Substitutions in a nanobody designed against a winged helix-turn-helix regulator

The target was a winged helix-turn-helix transcriptional regulator from Pyramidobacter porci.

Target sequence: MEHLVLFKALADGTRLKIVRLLLEHRRCVRALARELELSEAAVSQHLKVLREADIVIGQRRGYFMHYDVDRRTLQDLARGIGDLGAVGRACPPDERSCPNAGARCRSDFSTDDGRETKEERQ

Starting nanobody, numbered sequentially along the chain: QVQLVETGGGLVQPGGSLRLSCAASGFTFSDRRMGWARQVPGKGLEWVSYITPNGITFYQDSVKGRFTISRDNAKSTVYLQMNSLKPEDTAVYYCATDDYDIDTGKTSYSWGQGTQVTVSS

All structures, and the effects of each sequence change, were inferred from computational predictions rather than measured.

The first variant carried D98N in the binder's CDR3, where Asp98 formed a salt bridge with target Arg72. Under D98N, predicted affinity fell sharply relative to the starting design. No reliable binding pose emerged. Asparagine is similar in size but neutral, which suggests that the negative charge mattered.

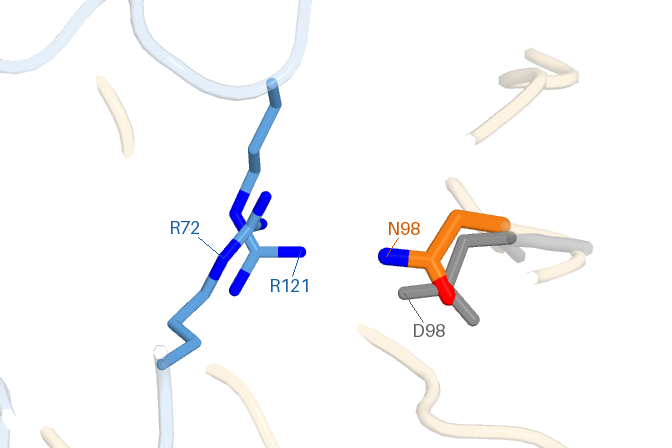
D98N beside target Arg72 and Arg121, with the old side chain in gray, the new one in orange and target residues in blue. In every panel, a dashed line is a polar contact in that particular model; the discussion ignores those that don't recur across predictions.

N54T altered CDR2. Binder Asn54 hydrogen-bonded to the target's Arg51 backbone and Asp54, and lay against Glu52 and Asp54. The substitution appeared unfavorable to predicted binding. Threonine kept the Asp54 contacts but bonded to the backbone of Glu52 instead of Arg51, perhaps because its hydroxyl had less reach than the amide.

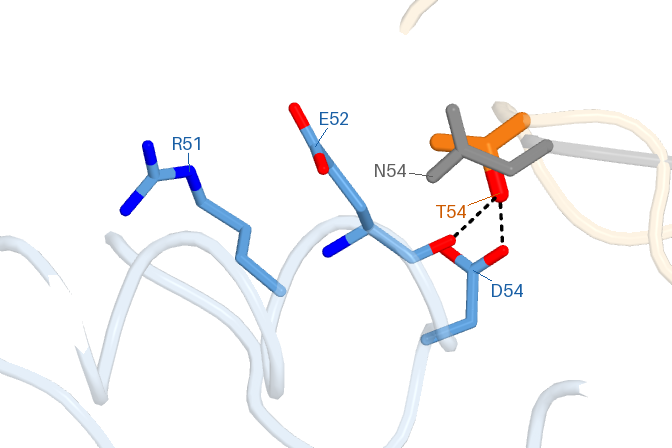
N54T with target Arg51, Glu52 and Asp54.

D103L replaced a CDR3 aspartate that formed salt bridges with target Arg26 and Arg61 and rested against the latter. For this variant, computed affinity improved, and it became the working design. Leucine packed against both arginines and made a backbone hydrogen bond to Arg26. Covering their hydrocarbon stems may have been worth more than the salt bridges, which compete with water.

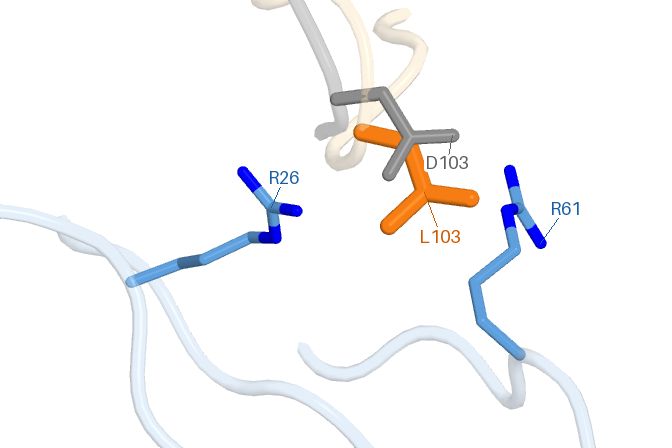
D103L with target Arg26 and Arg61.

F58H changed the CDR2 phenylalanine that sat against target His3 and Asp76. The target was predicted to associate far less readily with this variant than with the working design. The complex could not be modelled with confidence. A smaller, more polar ring probably made a poor replacement for the nonpolar phenyl surface.

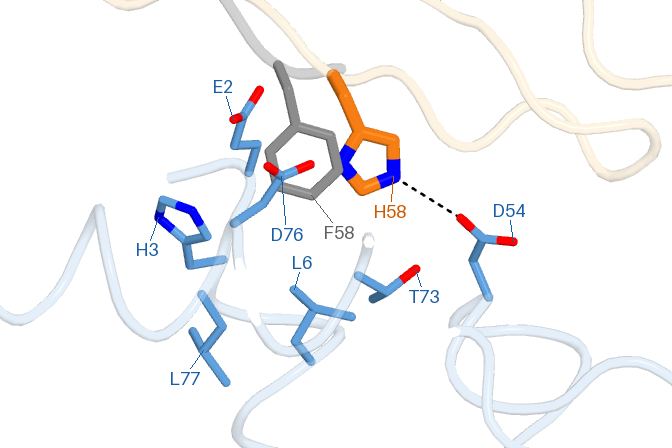
F58H among target residues including His3, Leu6, Asp76 and Leu77.

T52N, also in CDR2, replaced a threonine that touched and hydrogen-bonded to target Asp54. The substitution left expected affinity much lower. No dependable pose was found, possibly because the longer amide could not fit where the compact threonine had placed its hydroxyl.

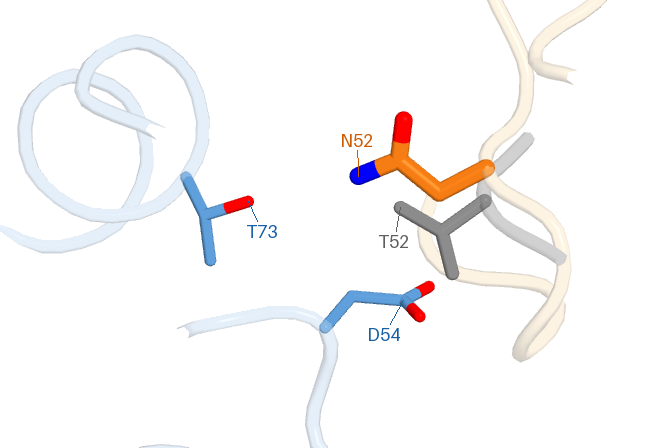
T52N with target Asp54 and Thr73.

I102Y concerned a CDR3 isoleucine nestled among target Arg26, Gln59, Arg61, His66, Tyr67 and Asp68, with a backbone hydrogen bond to Gln59. Under I102Y, modelled affinity dropped steeply. The binder's placement became uncertain, and so enclosed a site may have lacked room for an aromatic ring.

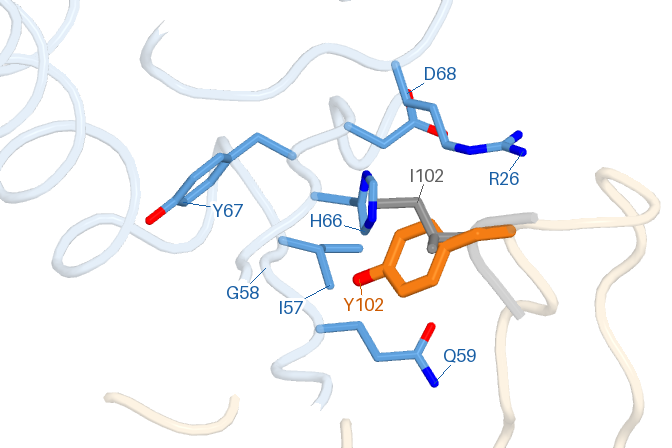
I102Y among target residues including Arg26, Gln59, His66, Tyr67 and Asp68.

Y100R exchanged a CDR3 tyrosine that lay against target Ile57 and Asp68, hydrogen-bonded to Asp68 and bound Gln59 through its backbone. In the working design, it seemed detrimental to predicted binding. Arginine kept the Gln59 bond, formed a salt bridge with Asp68 and bonded to the target's Val69 backbone, while binder Ile102 traded contact with Arg61 for Ile57. The new polar contacts apparently did not make up for the ring's packing.

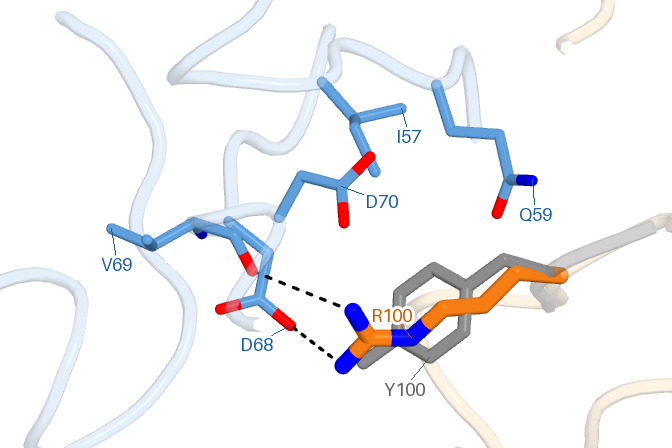
Y100R with target Ile57, Gln59, Asp68, Val69 and Asp70.

Y100H put a smaller ring in place of the same tyrosine on target Ile57 and Asp68. Computed affinity declined for this variant. Histidine retained Ile57 and Gln59 but lost Asp68. Binder Ile102 again shifted from Arg61 to Ile57, and binder Asp101 lost its salt bridge with Arg61. Both replacements thus suggested that tyrosine's fit against Asp68 helped position the loop.

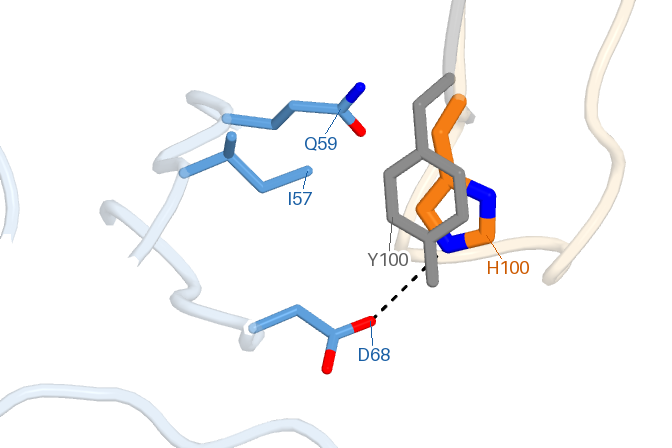
Y100H with target Ile57, Gln59 and Asp68.

N54G removed the binder side chain that engaged target Arg51, Glu52 and Asp54. This variant was expected to associate with the target less readily than the working design did. Only the backbone hydrogen bond to Asp54 survived at this position, so the lost side-chain contacts were the likely cause.

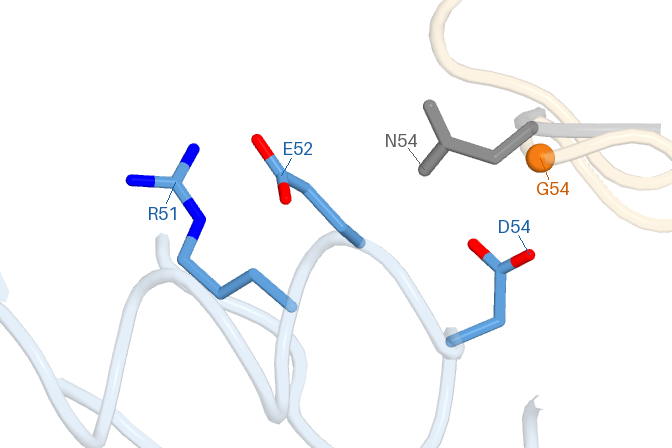
N54G with target Arg51, Glu52 and Asp54.

F58Y added a hydroxyl to the binder ring lying on target His3 and Asp76. It appeared to leave predicted affinity far lower. With no trustworthy pose, contacts could not explain the result. Together with F58H, however, it suggested that this site tolerated polar atoms on the ring poorly.

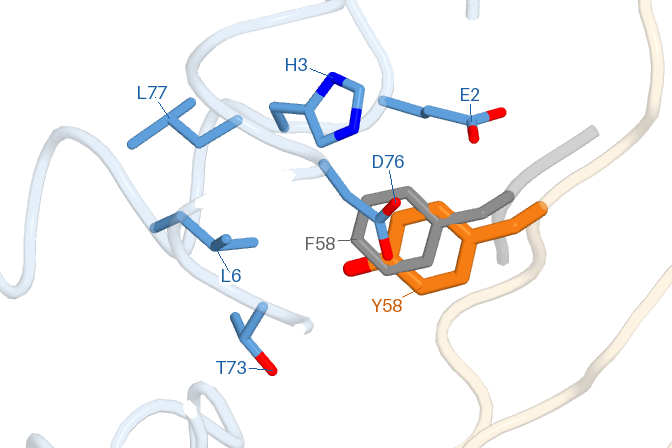
F58Y among target residues including Glu2, His3, Asp76 and Leu77.

D101Y replaced the CDR3 aspartate paired with target Arg61. Under D101Y, computed affinity fell markedly. The tyrosine made no persistent contact, and binder Tyr100 left Gln59 and Asp68 for target Arg72. Binder Arg33 gained a salt bridge with target Asp76, and Ile102 met Ile57. Losing the charge, adding bulk, or both may have displaced the loop.

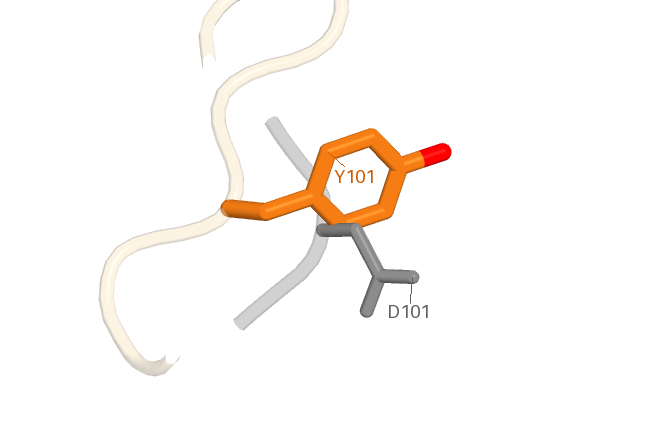
D101Y with the previous binder laid onto the new pose and no target residue near enough to draw.

T52S removed a methyl group from the binder threonine that contacted target Asp54. It seemed unfavorable to modelled binding. Serine preserved the hydrogen bond and packing, and binder Thr57 gained a bond to target Glu2, but binder Asn54 lost its backbone bond to Asp54. With T52N, this suggested that threonine's branched shape helped hold CDR2 in place.

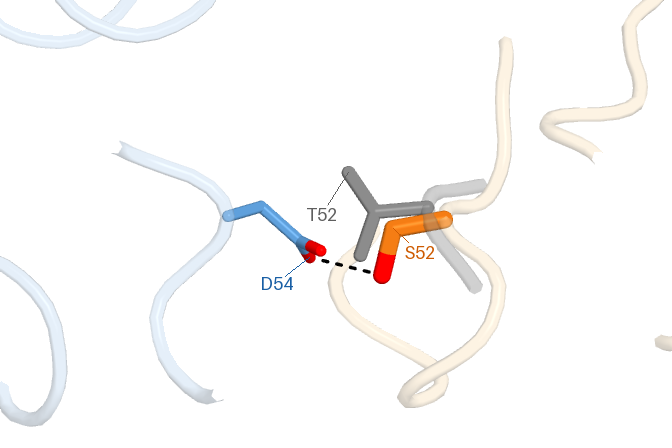
T52S with target Asp54.

I102E placed an acid at the binder isoleucine surrounded by target Arg26, Gln59, Arg61 and His66 through Asp68. Predicted affinity for this variant declined greatly, and no convincing pose was obtained. Despite the nearby arginines, burying a carboxylate beside Asp68 was probably costly. As with I102Y, the site seemed to prefer a compact hydrophobic residue.

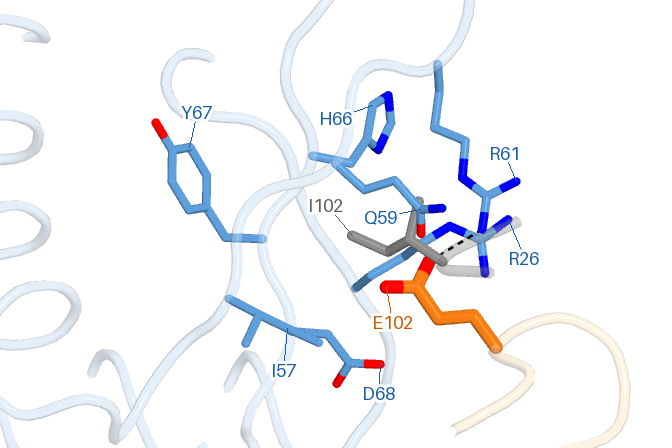
I102E among target residues including Arg26, Arg61, His66 and Asp68.

G105Y added a side chain at a CDR3 glycine that had no consistent target contact. The target was predicted to associate more readily with this variant, which became the working design and retained D103L. Tyrosine hydrogen-bonded to both the backbone and side chain of target Arg26, and binder Ile102 gained a backbone bond to the same residue. The benefit probably came from gripping this target loop more fully without giving up a contact.

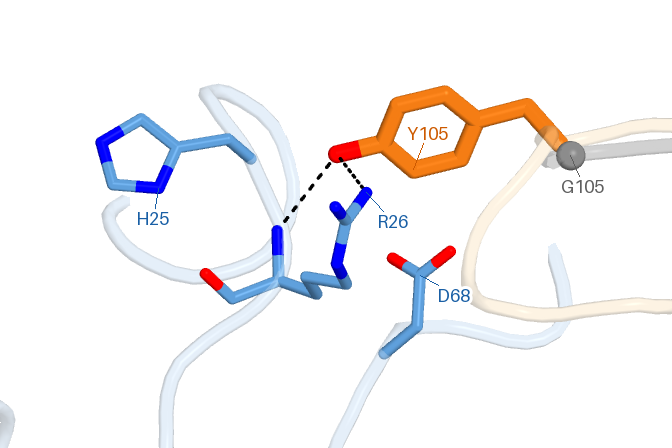
G105Y with target His25, Arg26 and Asp68.

N54S offered a short hydroxyl side chain in place of the binder amide that reached the target's Arg51 backbone. It left expected affinity lower. Serine kept the Asp54 hydrogen bonds and bonded to the Glu52 backbone, but lost the packing. Threonine, glycine and serine had all missed Arg51, pointing to that bond as asparagine's likely advantage.

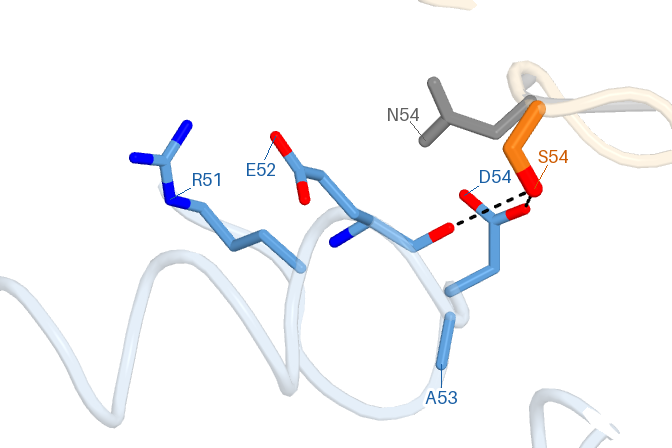
N54S with target Arg51, Glu52, Ala53 and Asp54.

L103W enlarged the binder leucine that covered target Arg26 and Arg61. Under L103W, predicted affinity held about steady, and leucine was retained. Tryptophan kept those contacts and added target His66, but binder Asp101 lost its salt bridge with Arg61. The gain and loss may have cancelled.

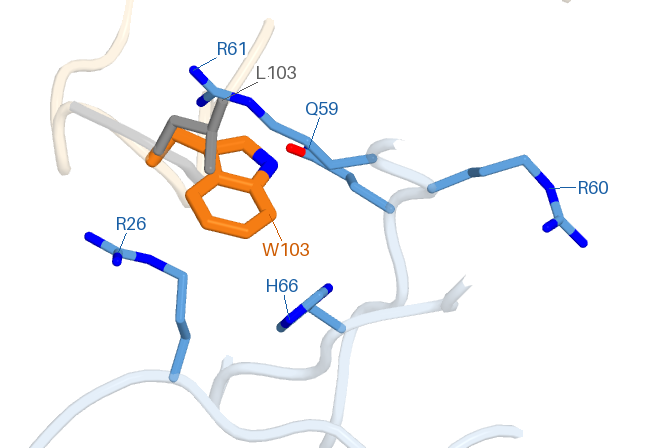
L103W with target Arg26, Gln59, Arg60, Arg61 and His66.

The best design overall carried D103L and G105Y. It was predicted to bind far better than the starting nanobody, although confidence in its modelled interface was only moderate.

Final sequence: QVQLVETGGGLVQPGGSLRLSCAASGFTFSDRRMGWARQVPGKGLEWVSYITPNGITFYQDSVKGRFTISRDNAKSTVYLQMNSLKPEDTAVYYCATDDYDILTYKTSYSWGQGTQVTVSS

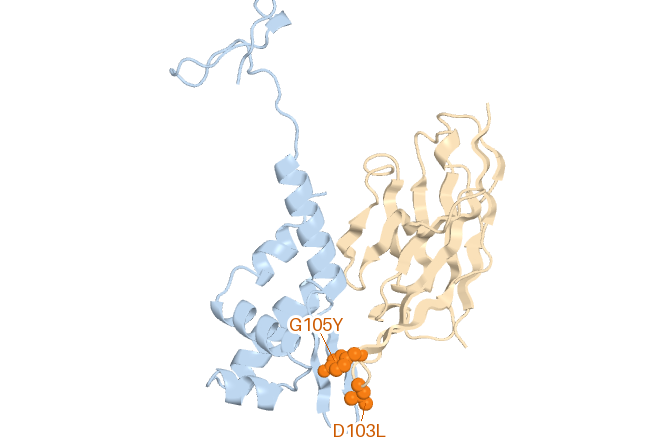
The final complex, with the target in pale blue, the binder in pale orange and side chains that differ from the start as orange spheres.

For this target, the predictions favored a CDR3 that combined packing with well-placed charges. This meant acids at binder positions 98 and 101 facing target Arg72 and Arg61, Tyr100 against Asp68, and a compact hydrophobic Ile102 among Gln59 and His66 through Asp68. Around target Arg26, they favored a hydrophobic residue at binder position 103, where leucine sufficed, and a hydrogen-bonding tyrosine at 105. In CDR2, they favored the branched Thr52 on target Asp54, the Asn54 amide reaching the Arg51 backbone, and the nonpolar Phe58 ring on His3 and Asp76.

The predictions argued most strongly against replacing the acids at binder positions 98 and 101, putting a polar ring at 58, lengthening residue 52, or placing an aromatic or acidic group at 102. They also disfavored shorter side chains at 54, serine at 52, and arginine or histidine at 100. Charge pairing alone was an unreliable guide, since one variant gained a salt bridge and lost predicted affinity, while another improved after giving up its pairing with Arg26 and Arg61.